A binder for the beta-lactamase HcpB from Helicobacter pylori faces a mixed chemical problem: the site's helices set aromatic and aliphatic side chains among acids and bases, so it must cover greasy surface without stranding charges. All structures and outcomes here are computed predictions, not measurements.

The target sequence: MVGGGTVKKDLKKAIQYYVKACELNEMFGCLSLVSNSQINKQKLFQYLSKACELNSGNGCRFLGDFYENGKYVKKDLRKAAQYYSKACGLNDQDGCLILGYKQYAGKGVVKNEKQAVKTFEKACRLGSEDACGILNNY

The starting design, an 80-residue minibinder: PRRRLSPEERAERRLFIFFEILSYIRRFLLRRGDDSDNFDAFFDALEEFSDEELEELYEAYERGASPEAIIEIIRRKRRR

The two are predicted to dock like this:
């Protein structure tokens, strides 16, 4: 019996709830809006930025991905690296893994293999099997 | 077995699956050295997936499907 009309109502209420939660500094509210194709795409960057300000490692990492690829913002590899660095500082293992790759290759940061190893070591401690593999396969 | 979820629980479940699958793909692309241009396409594709389609992906992920298998599932769905 529940049809498209009921699903639409529930989704609209959920979006309004997540907007309010995001405005009240709840990071999961901000992140929920990012994954939903029903929201205004111009606001997507704003919600992701808010999630990163609220110390979401995922939020910061995806913001870095947006800058790296030029999605919704002008491509900027230096800003991308800065956001990956923030994600890594928030103990996001994928943020550390990505940052390590950037430091190794010199993409958005000055190439620094010694620093990349330290960053991979942190990623490995955080549970990144890829980072652990990099460190062990020299 | 499916369990009934409230609309709020469905949204939280969608977010969880969305980021888990994207992160899995992102790590795979990094290993291959082609980590820039493909992320945008996968983000857009998953954004358009229904909750049911995302659950199917997650079931494959939970069973240990390789990143290549997950990507192929995404590509096959987009071709239909």
């Amino acid at each position: 019996m529940v049809g498209g009309g009921t699903v639409k109502k529930d989704l609209k209420k959920a979006i309004q709830y997540y907007v309010k939660a995001c405005e009240l500094n709840e990071m999961f509210g901000c992140l929920s809006l990012v994954s939903n194709s029903q929201i205004n795409k111009q606001k997507l960057f704003q919600y992701l930025s808010k999630a990163c300000e609220l110390n979401s490692g995922n939020g910061c990492r995806f913001l870095g991905d947006f800058y790296e690829n030029g999605k919704y913002v002008k491509k900027d590899l230096r800003k991308a690296a800065q956001y990956y660095s923030k994600a890594c500082g928030l103990n996001d293992q994928d943020g550390c893994l990505i940052l390590g790759y950037k430091q190794y290759a010199g993409k958005g940061v000055v190439k620094n293999e010694k620093q990349a190893v330290k960053t991979f070591e942190k990623a490995c401690r955080l549970g990144s099997e890829d980072a652990c593999g990099i460190l062990n396969n020299y | 077995p499916r369990r009934r979820l409230s609309p709020e629980e469905r949204a939280e479940r969608r977010l969880f699956i969305f980021f888990e699958i994207l992160s899995y793909i992102r790590r795979f692309l990094l290993r291959r050295g082609d980590d820039s241009d493909n992320f945008d396409a996968f983000f857009d594709a998953l954004e358009e997936f229904s909750d049911e389609e995302l659950e199917e992906l997650y079931e494959a992920y939970e069973r240990g499907a390789s990143p290549e298998a997950i990507i192929e599932i995404i590509r096959r769905k987009r071709r239909r």

Its first two helices form the interface. Each round is compared with the incumbent, the best design so far. Substituted residues are always the binder's, and the partners they touch are the target's.

The first round makes L30F in helix 1, where leucine rests on the target's Tyr101. Once it is made, the predicted interaction is undermined. No reliable pose emerges, so it is only an inference that the ring is too bulky.

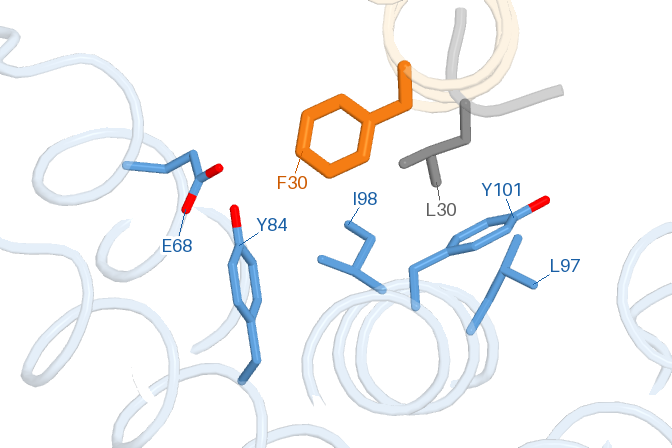
L30F near target Leu97, Ile98 and Tyr101, with the old side chain gray, the new one orange and target residues blue. Each close-up shows one of several predicted models, with close polar atoms joined by dashes; the description keeps to bonds found in a majority of the models.

Round two combines F18Q and F19V in helix 1 with F39Y and F43E in helix 2. The first three phenylalanines touch Ser35, Phe62 and Asp65 respectively, and the fourth touches Phe66 and Lys71. Against the incumbent, the prediction is worse. The binder cannot be placed confidently; lost aromatic packing is plausible, but no single substitution can be blamed.

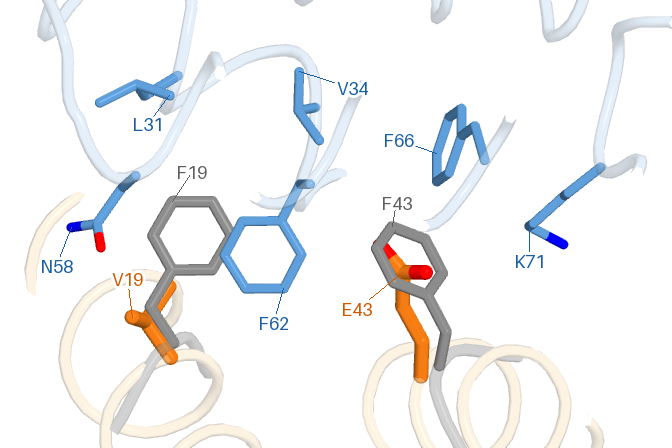
F19V and F43E, laid onto the earlier pose, near target Phe62, Phe66 and Lys71.

S23L replaces a helix 1 serine that hydrogen-bonds to Arg61. Modelled binding regresses from the incumbent. The pose is uncertain, but leucine cannot make that side-chain bond and may need too much room.

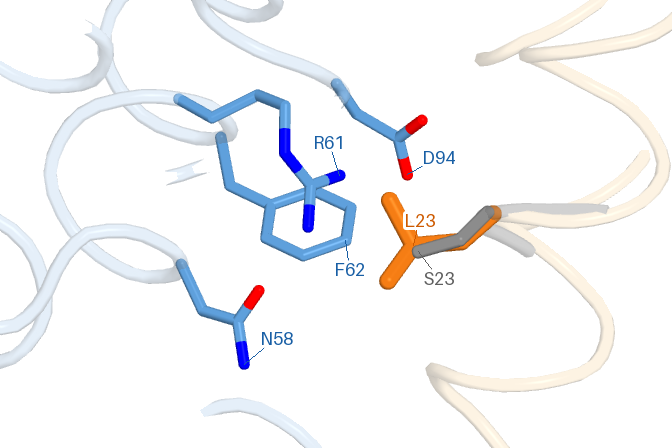
S23L, laid onto the earlier pose, near target Arg61 and Phe62.

E12Q and L15A alter helix 1, where Glu12 has no steady partner and Leu15 lies against Leu31. The pair is predicted to outperform the incumbent by far and is carried forward. Gln12 grazes Phe28 and Ser32, while Ala15 brushes Leu31, Ser32 and Ser35. Elsewhere, binder Phe19 gains Val34 and binder Asp40 hydrogen-bonds to Asn69. Less bulk may let the helix settle, though removing the charge could also matter.

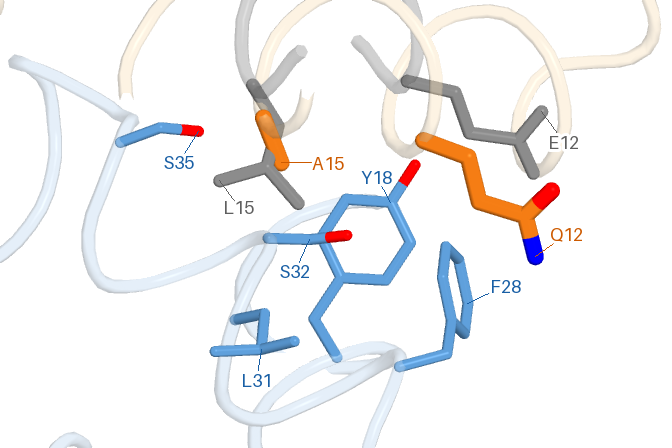
L15A and E12Q near target Phe28, Leu31, Ser32 and Ser35.

Round five makes L30M, R31F, F43I and E47Y. Leu30 covers Leu97, Ile98 and Tyr101; Arg31 pairs with Asp130; Phe43 touches Phe66 and Lys71; and Glu47 bonds to Ser37 and Lys41. This variant's predicted hold is far weaker. Met30 keeps leucine's partners and Tyr47 gains contacts around Asn36, but the salt bridges from positions 31 and 47 vanish and Ile43 misses Phe66. Those losses may outweigh the gains.

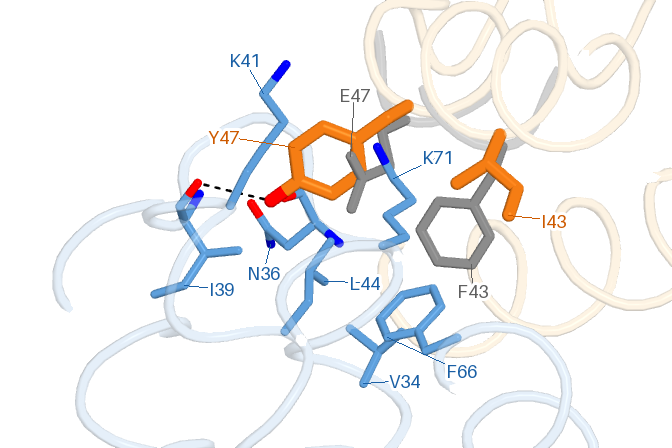
E47Y and F43I near target Asn36, Lys41, Phe66 and Lys71.

Next come Q12M, A15H, F18N and S36Q. Gln12 and Ala15 skim the surface around Ser32, Phe18 rests on Ser35, and Ser36 in helix 2 hydrogen-bonds to Asn69. Once these are made, the modelled interaction is severely undermined. There is no dependable pose; histidine may restore unwelcome bulk at position 15, but its effect is not isolated.

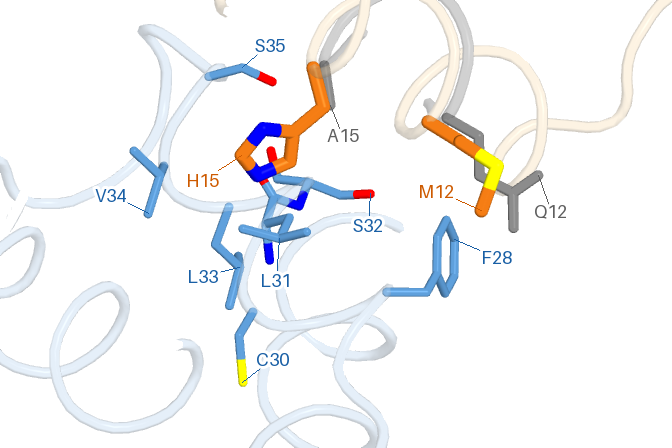
Q12M and A15H, laid onto the earlier pose, near target Phe28, Leu31 and Ser35.

L30A and E48L replace the leucine on Leu97, Ile98 and Tyr101 and a helix 2 glutamate paired with Lys41. Relative to the incumbent, computed binding is worse. Ala30 reaches only Tyr101 and Leu48 finds no lasting partner, so lost packing, the lost salt bridge or both may be responsible.

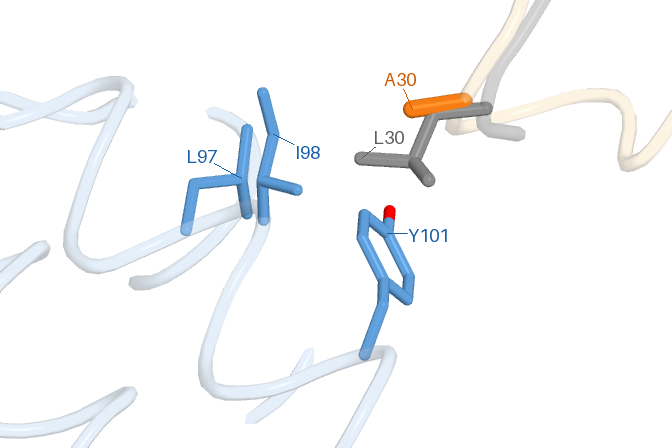
L30A near target Leu97, Ile98 and Tyr101.

A11V enlarges a helix 1 alanine that sits against Tyr18. The prediction is an improvement on the incumbent, and valine is kept. It touches Ser32 as well as Tyr18, while binder Phe43 picks up Val34. The branched side chain probably fills space that alanine leaves empty.

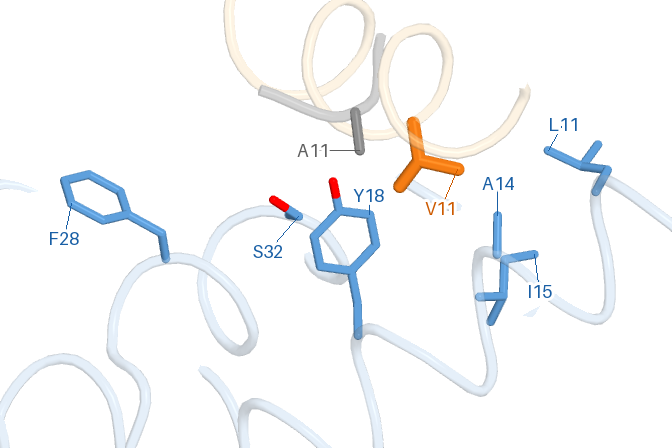
A11V near target Tyr18 and Ser32.

F18M and R27K change the ring on Ser35 and a helix 1 arginine that lies on Leu97 and pairs with Asp94. The set is predicted to underperform the incumbent. Both new residues keep those partners, so their own contacts do not explain the result. Elsewhere, binder Leu30 loses Leu97 and binder Ser36 loses its bond to Asn69.

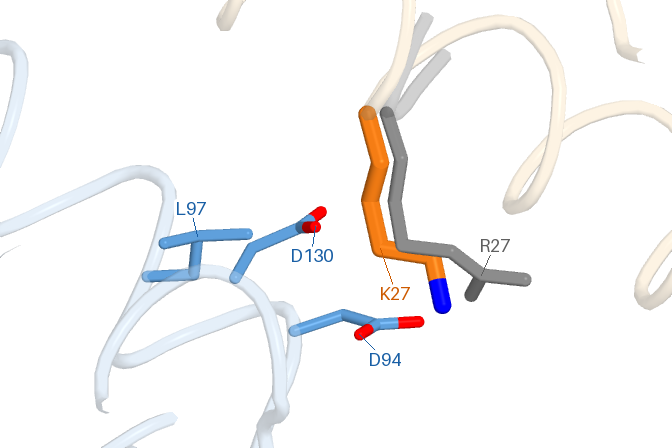
R27K near target Asp94, Leu97 and Asp130.

Round ten makes S23E and D37R, where Ser23 bonds to Arg61 and Asp37, in helix 2, makes a backbone hydrogen bond to Asn69. This variant's hold is expected to be far weaker. No trustworthy pose results. Glutamate could in principle pair with Arg61, but it may be too long, or the charge reversal at position 37 may be at fault.

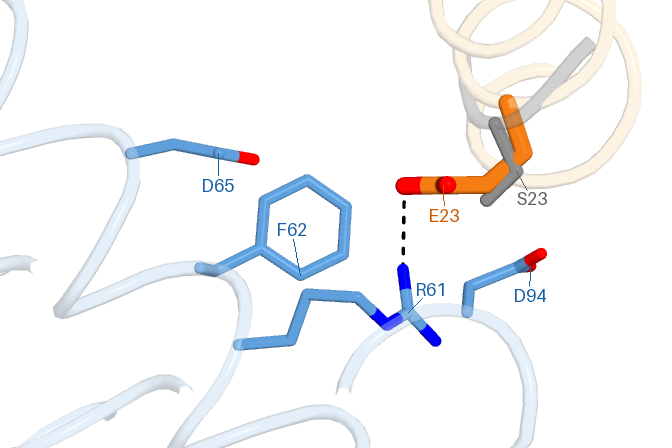
S23E near target Arg61, Asp65 and Asp94.

E8V and R31Y act at opposite ends of helix 1. Glu8 touches Ala14 and Tyr18, with a backbone hydrogen bond to the latter, and Arg31 pairs with Asp130. With both made, the predicted interaction is undermined. Val8 keeps its partners and adds Tyr17, whereas Tyr31 only grazes Tyr101, making the lost salt bridge the likelier cause.

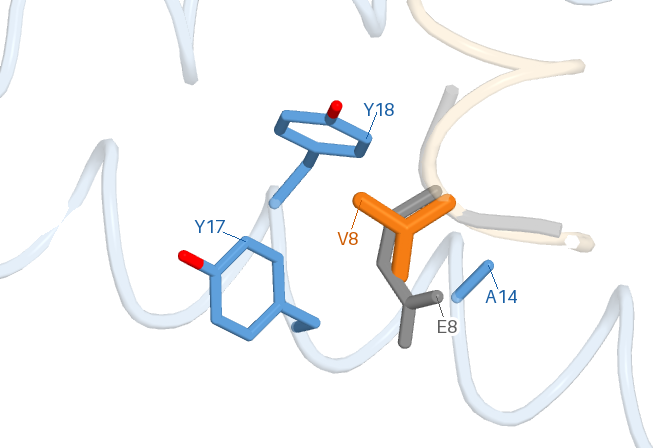
E8V near target Ala14, Tyr17 and Tyr18.

Round twelve combines E8Q, R27E, R31A and D40N. Glu8 lies on Ala14 and Tyr18, and the others form salt bridges with Asp94, Asp130 and Lys71 respectively. Against the incumbent, modelled binding is far worse. Gln8 preserves its contacts, but those bridges disappear and Glu27 sits close to Asp94 and Asp130. Repulsion probably compounds the lost attraction.

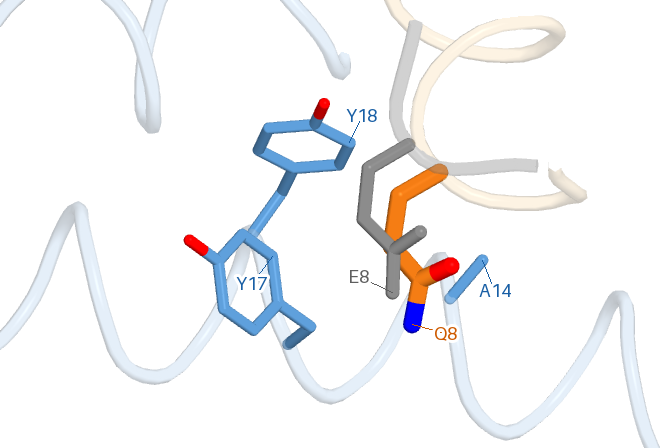
E8Q near target Ala14, Tyr17 and Tyr18.

E8R, V11L, Q12R and E47M follow. Glu8 touches Ala14 and Tyr18, Val11 meets Tyr18 and Ser32, Gln12 skims that same pair, and Glu47 bridges to Lys41. The set is predicted to outperform the incumbent and replaces it. Arg8 adds Tyr17, and the binder's Leu11 nestles among the target's Leu11, Ala14, Ile15 and Tyr18. Arg12 lies on Phe28, while Met47 trades the salt bridge for Ser35, Asn36, Ser37 and Leu44. Broader packing is the likely benefit, though the credit cannot be divided.

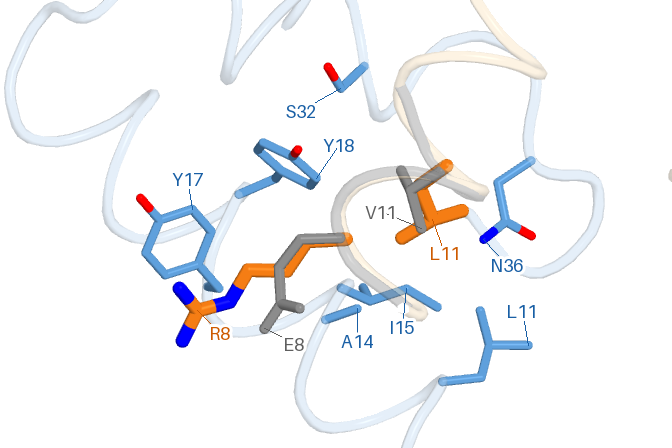
V11L and E8R near target Leu11, Ala14, Ile15, Tyr17 and Tyr18.

F39L replaces the helix 2 ring that rests against Phe62 and Asp65. Computed binding shows essentially no change from the incumbent, which stays. Leu39 retains only Asp65, suggesting that this position's contact with Phe62 is dispensable.

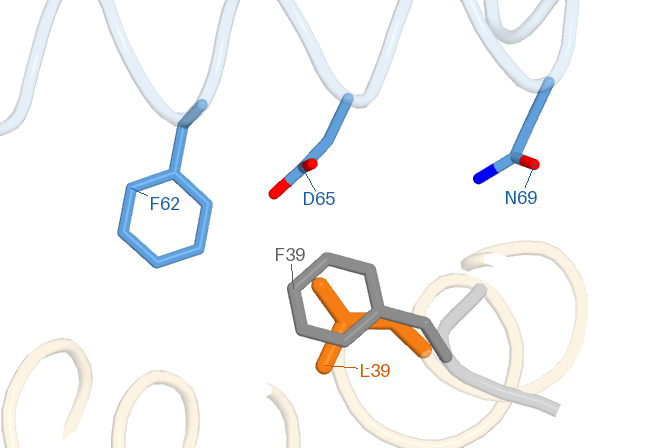
F39L near target Phe62, Asp65 and Asn69.

Round fifteen makes P7L, R8M, S23Q and D40Q. Pro7 touches Asp10; Arg8 spans Ala14, Tyr17 and Tyr18; Ser23 bonds to Arg61; and Asp40 bonds to Asn69 and touches Lys71. In this variant, the predicted hold is far weaker. Leu7 keeps Asp10, but Met8 loses Ala14, and the glutamines touch Arg61 and Asn69 without hydrogen bonding. The missing bonds may explain part of the decline.

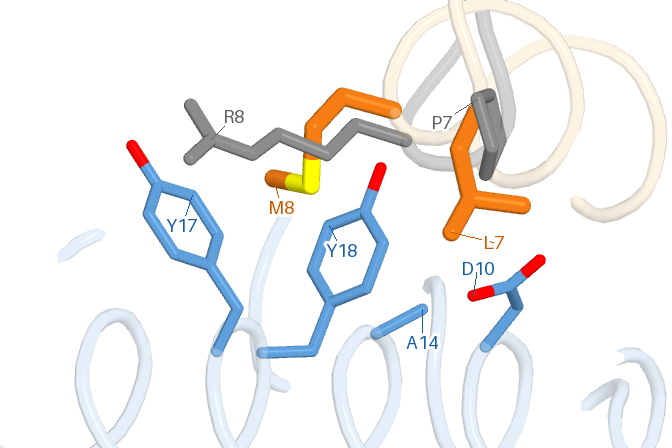
R8M and P7L near target Asp10, Ala14, Tyr17 and Tyr18.

F19M and S36T replace the ring on Leu31, Val34 and Phe62 and the serine bonded to Asn69. Once they are made, the modelled interaction is roughly preserved, and the incumbent stays. Met19 exchanges Val34 for Asn58, and Thr36 rests on Glu68 instead of bonding to Asn69. Methionine appears to supply enough nonpolar packing.

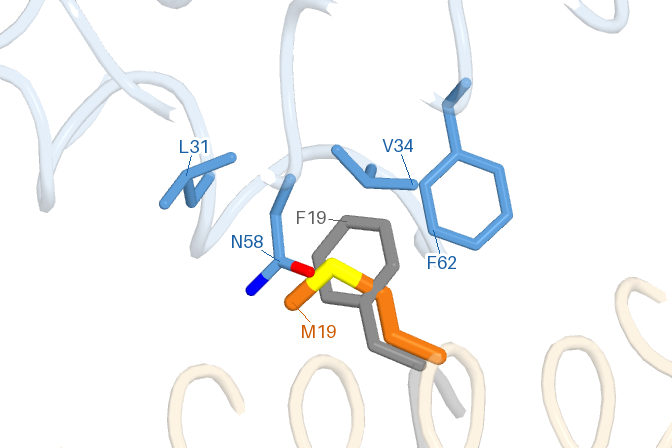
F19M near target Leu31, Val34, Asn58 and Phe62.

The best design overall comes from round thirteen and differs from the start by E8R, A11L, E12R, L15A and E47M. It is predicted to bind far better than the start, with a confidently modelled interface.

Its sequence: PRRRLSPRERLRRRAFIFFEILSYIRRFLLRRGDDSDNFDAFFDALMEFSDEELEELYEAYERGASPEAIIEIIRRKRRR

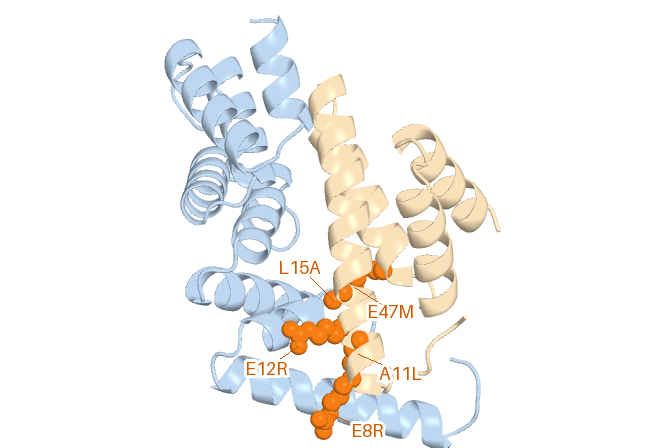
The final complex, with the target pale blue, the binder pale orange and side chains that differ from the start as orange spheres.

The predictions favor a binder whose first helix fits closely against the target's early helices. That means a nonpolar side chain larger than alanine at position 11, toward target Tyr18, and probably a small one at 15. Arginines at 8 and 12 and methionine at 47 are favored too, though only as part of a group. Further along, binder Ser23 suits target Arg61, and binder Leu30 suits the patch of Leu97, Ile98 and Tyr101. Arginines at 27 and 31 complement target Asp94 and Asp130, although neither is changed alone.

Between the helices, the favored designs keep hydrophobic side chains at 19, 39 and 43 around target Phe62, Asp65 and Phe66, with methionine apparently tolerated at 19 and leucine at 39. The predictions argue against larger residues at 23, a ring at 30, an acid at 27, removing the positive charge at 31, and replacing the interface phenylalanines all at once.